# A nanobody against a bacterial lipocalin

The target is a bacterial lipocalin from *Owenweeksia hongkongensis*.

Target sequence: MEHSSILNKILTALGSLMLLMGCSVNQPLETAKDVSLEKYQGVWYDIAHLPQKLQDDCRCVTAEYTLKDGFVEVFNTCYNKESGQVSTITGKATTSTESGDNSQLQVQFFWPFKGDYYIIKIEPNYSYAMVGAPDRESLWILCREPQPAAVKLKEYLNLAEELGFNTSNLVYTDQSCYNAKELK

Starting nanobody, numbered sequentially along the chain: QVQLVESVGGLVQPGDSLRLSCAASGPTELIRVMAWFRQVPGKEREFVSHIVHSGLTKYADSVEGRFTISRDSAKRTVYLQMNTLAPEDTAAYYCAALGKNGRNLNDPDSYDSWGQGTLVTVSS

Folding the sequences together gives this model.
């Protein structure tokens, strides 16, 4: 009799805890189909992203991807907003699933830490991409040009919000270094 | 593995121009940044200019407006056009390259590969 009452209290507490944990879990994040890492190669400009400590101080941010044997090499460049000091960081991206899905990668800059890199959307001509993590804590909108088309940016922002990313927290990267005057 | 060879420098007069080049060989596809540094005897190597893979350039304050860094389309040769040279520009000029992490691209310690240097003398 008392065992039944105690068991019910324990089950209720476990159920409440599982419900809280379940409420914090986002739905699976669908990713782009048939992603070609060969076409993904080259320079991408960071247009907007959810806040990242490694990027908090950066302007004129680029990521370059190079396909290697068994991984994608990531090369990021940061121009410090205040000092103008320029830094670079290199990482490795590998597929994170047994399916061999090129849209679901992990990137490592510093051992042993890895971050999710899911290619959520990519244009057929590889001109724009949306990248994020399944927990919706990381998001990047990337473009082959430093200044995106307004219509395309709006399309990507609407999708990000629909998928549960907090678009009100987005940081828009200053890419003005890439204006014609500075590329001389 | 990457090897860098600077062009011959020279002796010039104040106000003259000189163009340096630096040719890279070996696995040049690994190069992400190319830079120029210079060194006066008894002083530390100082940053002059760099060009990153995306094409952005940066200059030391002392040379901005007078010096121009550029590269060929194959990204295997970098150039330094030095205009309005002054005696203070007298130094050994070094080409440098980077293919990995660089905490500060103004810092010589960030760079993987170095040329042997070439002397530029601006008479006083």
């Amino acid at each position: 009799m008392e065992h039944s009452s105690i068991l019910n209290k324990i089950l209720t507490a476990l159920g409440s805890l599982m419900l809280l944990m379940g409420c914090s879990v986002n739905q699976p994040l669908e990713t782009a189909k048939d992603v070609s890492l060969e076409k993904y190669q080259g320079v991408w400009y960071d247009i907007a992203h959810l806040p990242q400590k490694l990027q908090d101080d950066c302007r004129c941010v680029t990521a370059e991807y190079t396909l290697k044997d068994g991984f994608v090499e990531v090369f990021n460049t940061c121009y410090n907003k205040e000092s103008g000091q320029v830094s670079t960081i290199t990482g490795k991206a590998t597929t994170s699933t047994e399916s061999g899905d090129n849209s679901q990668l992990q990137v490592q800059f510093f051992w042993p830490f890895k971050g999710d890199y899911y290619i959520i959307k990519i244009e057929p001509n590889y001109s724009y991409a949306m990248v994020g993590a399944p927990d919706r804590e990381s998001l990047w909108i990337l473009c082959r040009e430093p200044q995106p088309a307004a219509v395309k940016l709006k399309e990507y922002l609407n999708l990000a919000e629909e998928l549960g990313f907090n678009t009100s927290n987005l940081v828009y990267t200053d890419q003005s270094c890439y204006n014609a005057k500075e590329l001389k | 593995q990457v090897q860098l060879v600077e062009s011959v420098g020279g002796l010039v007069q104040p106000g003259d121009s000189l163009r340096l080049s630096c040719a890279a060989s070996g696995p040049t596809e690994l190069i992400r940044v190319m830079a120029w540094f210079r060194q006066v005897p008894g002083k530390e190597r100082e940053f002059v200019s760099h060009i990153v893979h995306s094409g952005l350039t940066k200059y030391a304050d002392s040379v901005e407006g007078r010096f121009t860094i550029s590269r060929d389309s194959a990204k295997r040769t970098v150039y330094l056009q030095m205009n309005t040279l002054a005696p203070e520009d007298t130094a050994a000029y070094y080409c440098a390259a980077l293919g990995k992490n660089g905490r500060n691209l103004n810092d010589p310690d960030s760079y993987d590969s170095w040329g042997q240097g070439t002397l530029v003398t601006v008479s006083s």

All structures and binding effects described here were inferred by computation, not observed in experiments.

## CDR2 and the surface around the target's Tyr178

Step 1 introduced p.Ser54Val + p.Leu98Val into the binder. Ser54, in CDR2, had hydrogen-bonded to and rested against the target's Tyr178, while Leu98, in CDR3, only grazed its Thr88. The variant was predicted to be a worse binder than the starting design. Val54 touched the target's Val43 and Tyr178 but had no hydroxyl for the hydrogen bond, and several CDR3 contacts disappeared. Either edit could have been responsible.

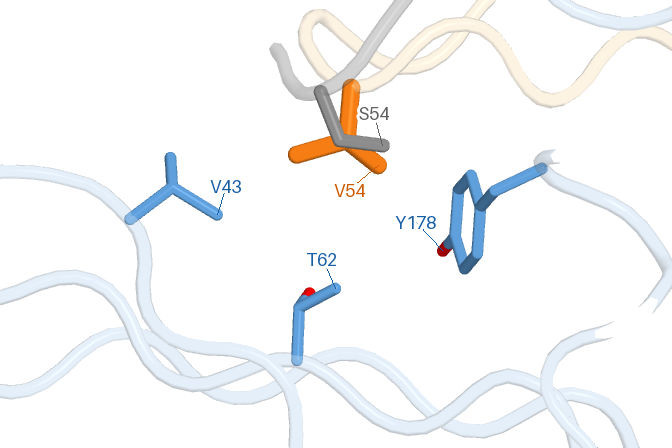
Close-up of p.Ser54Val with the target's Val43, Thr62 and Tyr178, showing the old side chain in gray, the new one in orange and target residues in blue. Throughout, dashed lines are the polar contacts of just the one model drawn; the text follows the consensus of the predictions, so the two can differ.

Step 2 made p.Leu56Gln. Leu56, also in CDR2, had nestled against the target's Tyr79, Cys177, Tyr178 and Leu183. Predicted binding trailed far behind that of the starting design. No reliable complex could be modelled, probably because a polar amide suited this hydrophobic patch poorly.

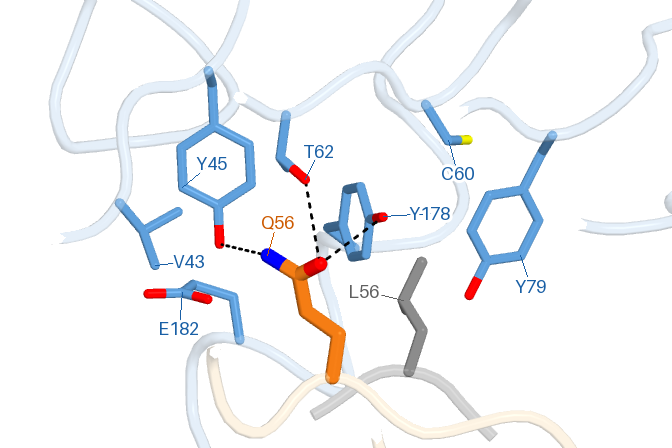
Close-up of p.Leu56Gln with target residues including Cys60, Tyr79 and Tyr178.

Step 3 combined p.His50Tyr + p.Leu56Ile in CDR2. His50 had lain against the target's Val86, and Leu56 against the hydrophobic patch. Calculations indicated that the pair strongly disfavored complex formation. Tyr50 added a hydrogen bond to the backbone of Val86, but Ile56 retained only Tyr79 and Tyr178 of the patch. Branching nearer the backbone may have spoiled the fit, although the edits were not separated.

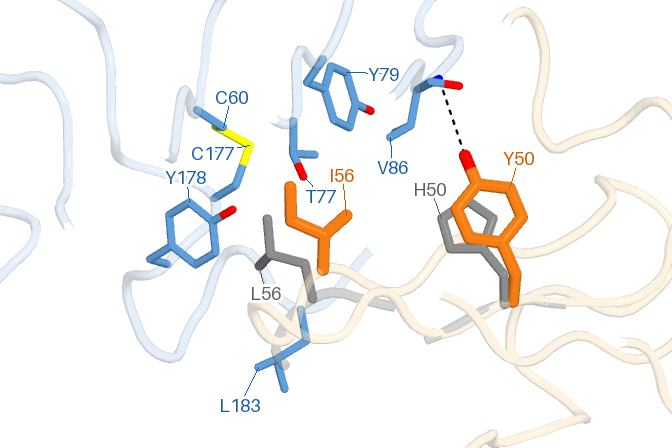
Close-up of p.His50Tyr + p.Leu56Ile with target residues including Tyr79, Val86 and Tyr178.

## CDR1, CDR3 and the target's strands

Step 4 brought p.Glu29Asp + p.Gly102Ala. Glu29, in CDR1, had no lasting target contact, while Gly102, in CDR3, hydrogen-bonded through its backbone to the target's Thr88. The variant was predicted to be a better binder than the starting design and became the best design so far. Asp29 formed a salt bridge with the target's Lys68, and Ala102 kept the backbone bonds. Alanine may have steadied the loop, being less flexible than glycine, but neither edit was tested alone.

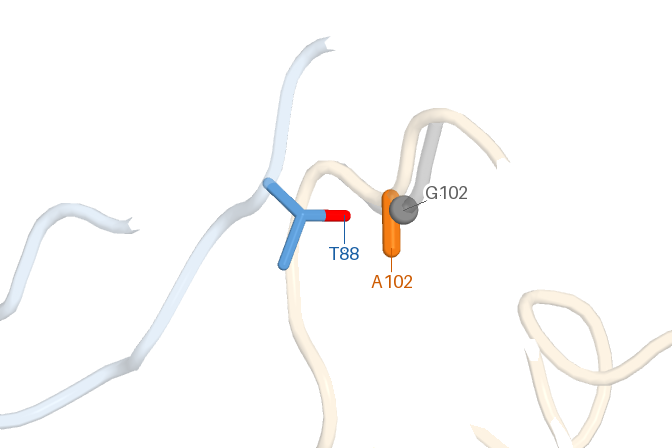
Close-up of p.Gly102Ala with the target's Thr88.

Step 5 tested p.Leu56Val + p.Arg103Asp. Leu56 now contacted the target's Tyr79, Val86, Cys177 and Tyr178, whereas Arg103, in CDR3, only skimmed Val86 and Ser87. Predicted binding fell far short of that of the best design so far. The model gave no trustworthy arrangement. Valine may have been too short for the patch, though the charge reversal at binder position 103 could also have mattered.

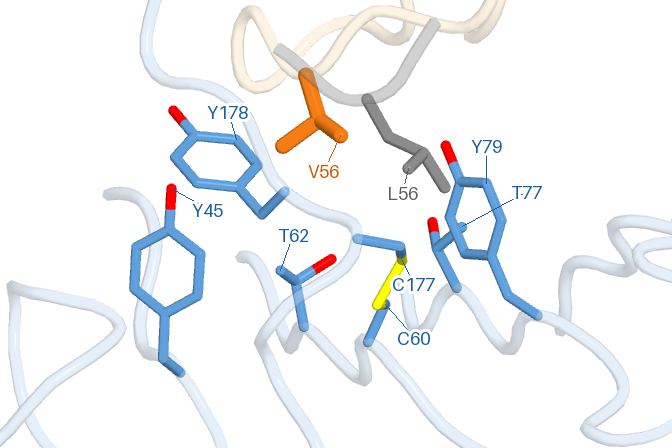
Close-up of p.Leu56Val with target residues including Tyr79, Cys177 and Tyr178.

Step 6 paired p.Arg32Ser + p.Leu56Tyr. Arg32, in CDR1, had formed salt bridges with the target's Glu64 and Glu73, hydrogen-bonded to Thr66 and leaned on Phe75. Leu56 occupied its usual patch. The edits were calculated to disfavor complex formation heavily, and the binder's placement became uncertain. Plausibly, serine left the glutamates without a positive partner, tyrosine crowded the patch, or both.

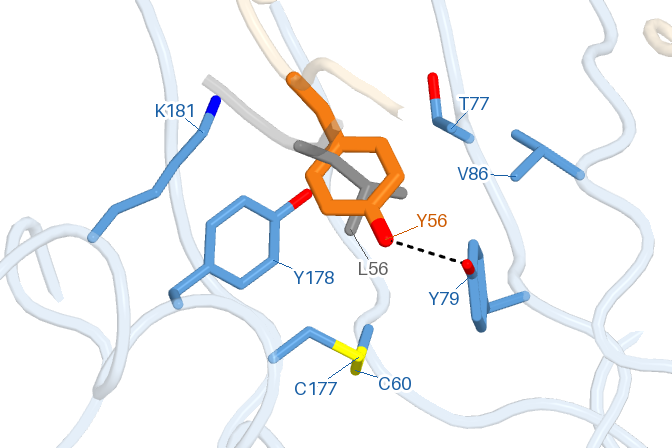
Close-up of p.Leu56Tyr with target residues including Tyr79, Val86 and Tyr178.

## CDR2 between the target's Glu64 and Tyr178

Step 7 made p.Ser54Asp. In the best design so far, Ser54 sat against the target's Val43, Thr62 and Tyr178 and hydrogen-bonded to the tyrosine. The variant was predicted to be a far worse binder. Asp54 kept the Tyr178 bond but lost touch with Val43 and Thr62, and the binder's Arg32 lost its bond to the target's Thr66. A hydrogen bond alone was apparently insufficient, and this snug site probably tolerated a charge poorly.

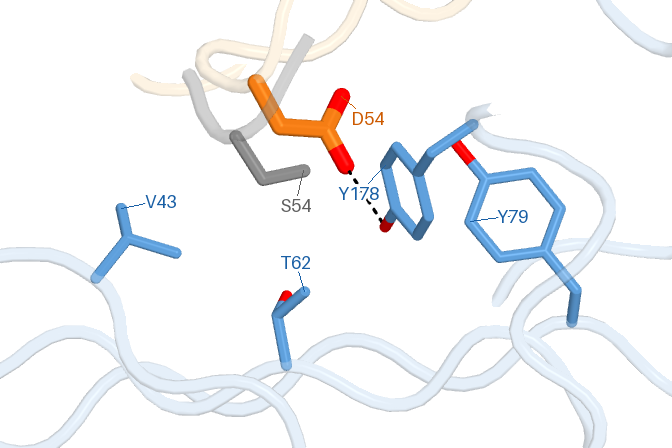
Close-up of p.Ser54Asp with the target's Val43, Thr62, Tyr79 and Tyr178.

Step 8 made p.His53Ser. His53, in CDR2, had both hydrogen-bonded to and pressed against the target's Glu64. Predicted binding surpassed that of the best design so far, and the edit was carried forward. Ser53 kept the hydrogen bond without the packing. A small hydroxyl may have satisfied the carboxylate with less crowding than the imidazole ring.

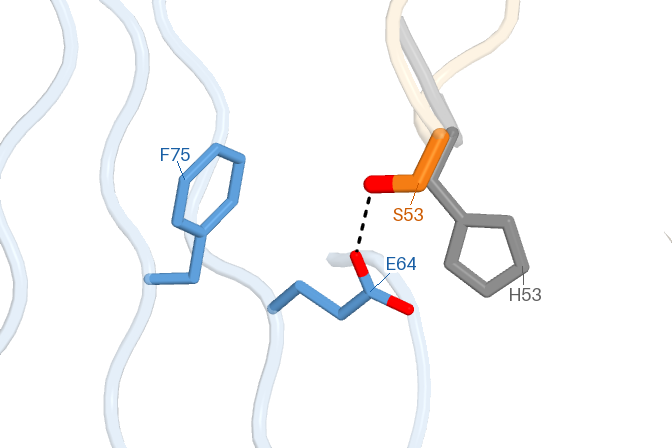
Close-up of p.His53Ser with the target's Glu64 and Phe75.

Step 9 joined p.Val33Ile + p.Leu56Ile. Val33, in CDR1, had only brushed the target's Phe75 and Thr88, while Leu56 covered the patch around Tyr79. Calculations indicated that the pair strongly disfavored complex formation. No dependable pose emerged. Ile56 was shared with step 3, which cast suspicion on its shape, although it was never tested alone.

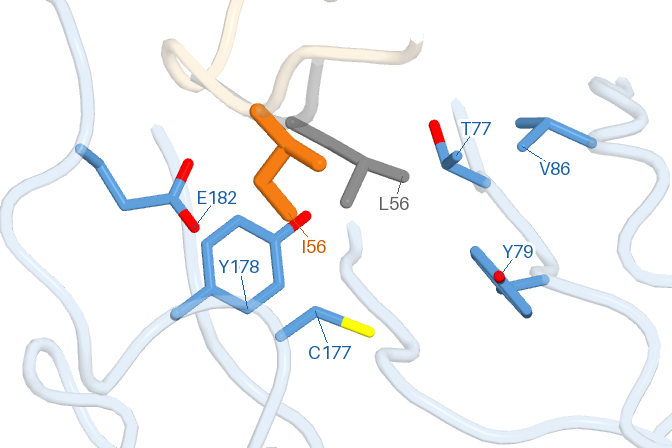
Close-up of p.Leu56Ile, laid onto the earlier design's pose, with target residues including Tyr79, Val86 and Tyr178.

Step 10 tried p.Leu56Trp, replacing the leucine that touched the target's Tyr79, Val86, Cys177 and Tyr178. The variant was predicted to bind far worse than the best design so far. Trp56 met only the tyrosines. The binder's Ser54 no longer lay against Tyr178, and its Arg32 came near the target's like-charged Lys68. The bulky indole seemed to have shifted the binder.

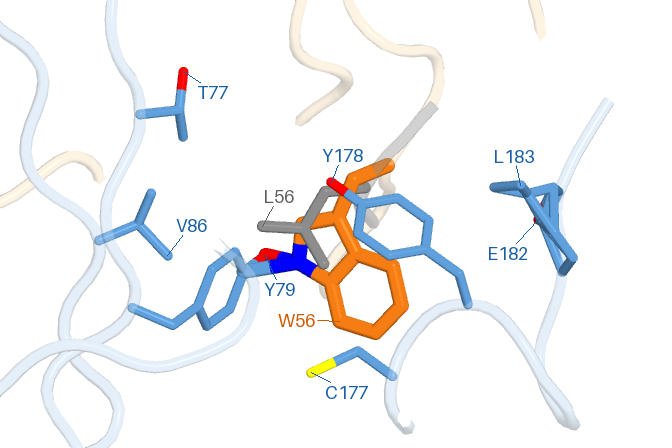
Close-up of p.Leu56Trp with target residues including Tyr79, Val86, Cys177 and Tyr178.

## The target's charged residues and Thr90

Step 11 introduced p.Arg32Lys + p.Asn101Thr. Arg32 had engaged the target's Glu64, Glu73, Thr66 and Phe75. Asn101, in CDR3, had rested on the target's Ile89 and hydrogen-bonded to the backbone and side chain of Thr90. Predicted binding exceeded that of the best design so far, and both edits were kept. Lys32 and Thr101 preserved these interactions, Lys32 also lay along Glu64, and the binder's Val52 reached the target's Thr77. A closer fit with the same polar chemistry was a plausible reason, but the credit could not be divided.

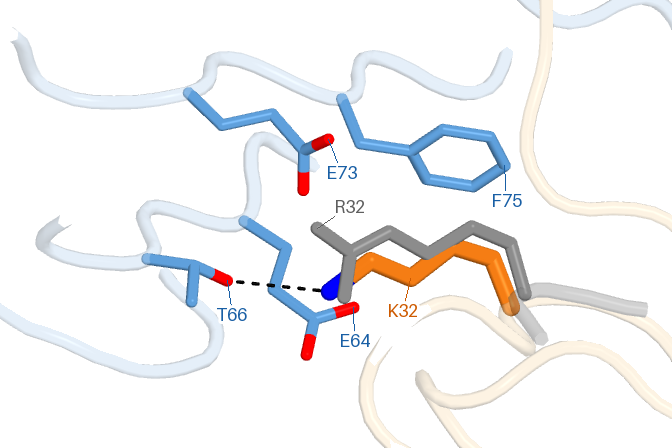
Close-up of p.Arg32Lys with the target's Glu64, Thr66, Glu73 and Phe75.

Step 12 made p.Asp29Ser, at the residue that formed a salt bridge with the target's Lys68. The edit was calculated to be roughly neutral toward complex formation and was not adopted. Ser29 hardly reached Lys68 or Glu73, and the binder's Lys32 lost its salt bridge to the target's Glu73. Both ion pairs therefore looked dispensable, which suggested that the Asp29 bridge might not explain step 4.

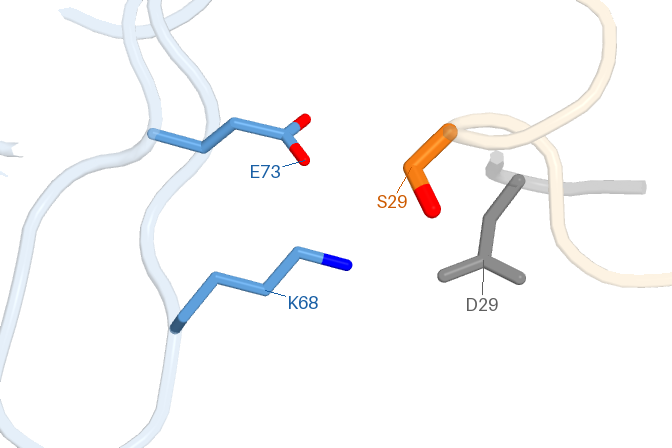
Close-up of p.Asp29Ser with the target's Lys68 and Glu73.

## The target's Tyr79 and the strand from Gly84 to Thr90

Step 13 made p.Lys58Arg. Lys58, in CDR2, had hydrogen-bonded to the backbone of the target's Gly84. The variant was predicted to be about as good a binder as the best design so far, which stayed unchanged. Arg58 kept that bond, added one to the target's Tyr79, and lay against Tyr79 and Val86. The contacts did not explain the absence of a gain.

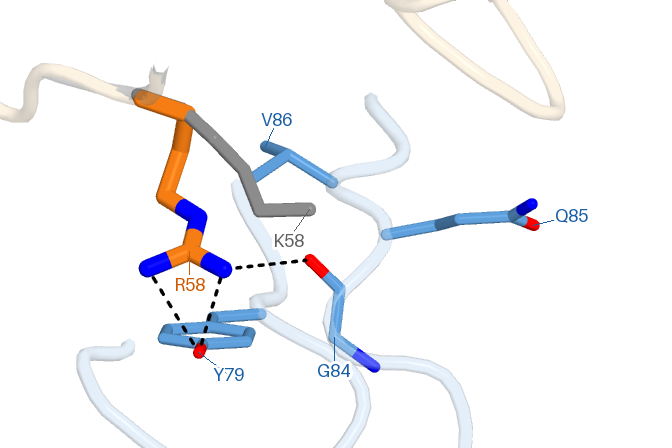
Close-up of p.Lys58Arg with the target's Tyr79, Gly84, Gln85 and Val86.

Step 14 made p.Leu56Arg, at the leucine seated among the target's Tyr79, Val86, Cys177 and Tyr178. Predicted binding lagged far behind that of the best design so far. Arg56 retained much of the patch and hydrogen-bonded to the backbone of Cys177, but lost Val86, while the binder's Val52 left the target's Thr77. The new bond probably could not repay the cost of placing a long, charged side chain on a hydrophobic surface.

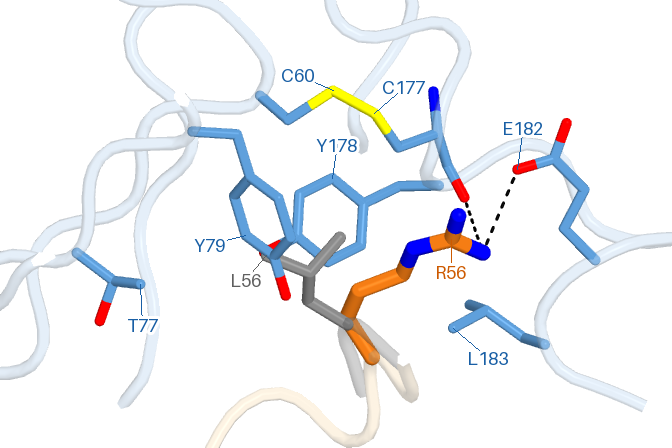
Close-up of p.Leu56Arg with target residues including Tyr79, Cys177 and Tyr178.

Step 15 combined p.Thr101Ala + p.Asn104Leu in CDR3. Thr101 had touched the target's Ile89 and hydrogen-bonded to Thr90, and Asn104 had rested on its Gln85. Calculations indicated that the pair strongly disfavored complex formation. Both new side chains made only glancing contact. The binder's Lys100 and Ala102 lost their backbone bonds to the target's Thr88, while its Arg103 gained one. The loop appeared to have slipped along the strand, through either edit or both.

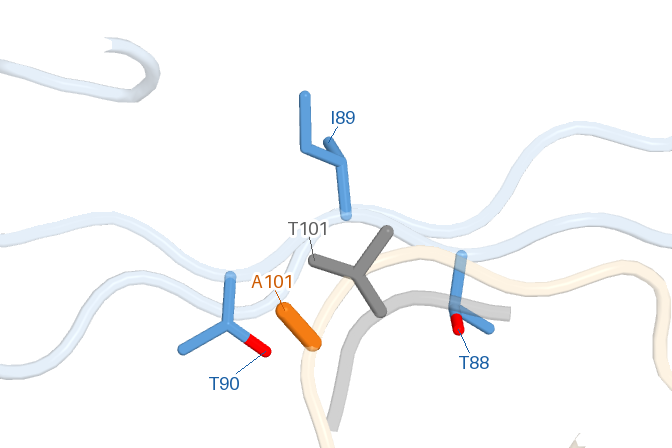
Close-up of p.Thr101Ala with the target's Thr88, Ile89 and Thr90.

Step 16 tested p.Leu30Met + p.Thr101Ile. Leu30, in CDR1, had scarcely met the target's Lys68, while Thr101 held Ile89 and Thr90. The variant was predicted to be a worse binder than the best design so far. Met30 only grazed the target's Thr66, and Ile101 its Thr88 and Phe110. The bonds to Thr90 vanished, as did some from CDR3 to Thr88. Together with step 15, this suggested that binder position 101 needed a polar group, though both steps carried a second edit.

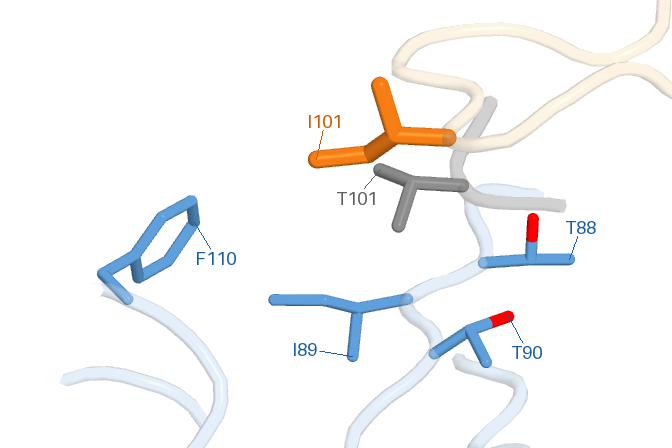
Close-up of p.Thr101Ile with the target's Thr88, Ile89, Thr90 and Phe110.

## What the target wants from a binder

The best design overall came from step 11 and carried p.Glu29Asp + p.Arg32Lys + p.His53Ser + p.Asn101Thr + p.Gly102Ala. It was predicted to bind far better than the starting design, with a confidently modelled interface.

Final sequence: QVQLVESVGGLVQPGDSLRLSCAASGPTDLIKVMAWFRQVPGKEREFVSHIVSSGLTKYADSVEGRFTISRDSAKRTVYLQMNTLAPEDTAAYYCAALGKTARNLNDPDSYDSWGQGTLVTVSS

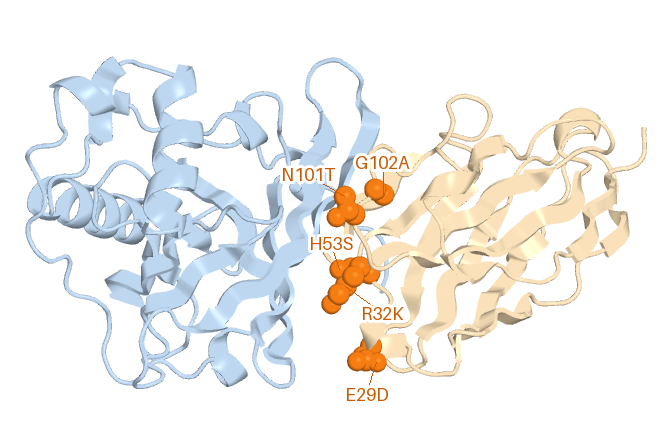
The whole final complex, with the target in pale blue, the binder in pale orange and side chains that differ from the start as orange spheres.

In CDR2, the predictions favored leucine at binder position 56, against the target's Tyr79, Val86, Cys177 and Tyr178. They also favored small, neutral hydroxyl side chains, with Ser53 facing the target's Glu64 and Ser54 facing its Tyr178. Lysine and arginine served equally at binder position 58.

In CDR1, they favored a positive side chain at position 32 beside the target's Glu64, whereas the charge at binder position 29 seemed optional. In CDR3, they favored a small polar residue at position 101 for the target's Thr90, with the backbones of the binder's Lys100, Ala102 and Leu105 bonded to the target's Thr88 and Val86.

The predictions argued against charge at binder position 54 and nonpolar replacements at 101. Above all, they argued against replacing Leu56, since every variant that did so fared far worse, whether the substitute was polar, charged, aromatic or branched nearer the backbone.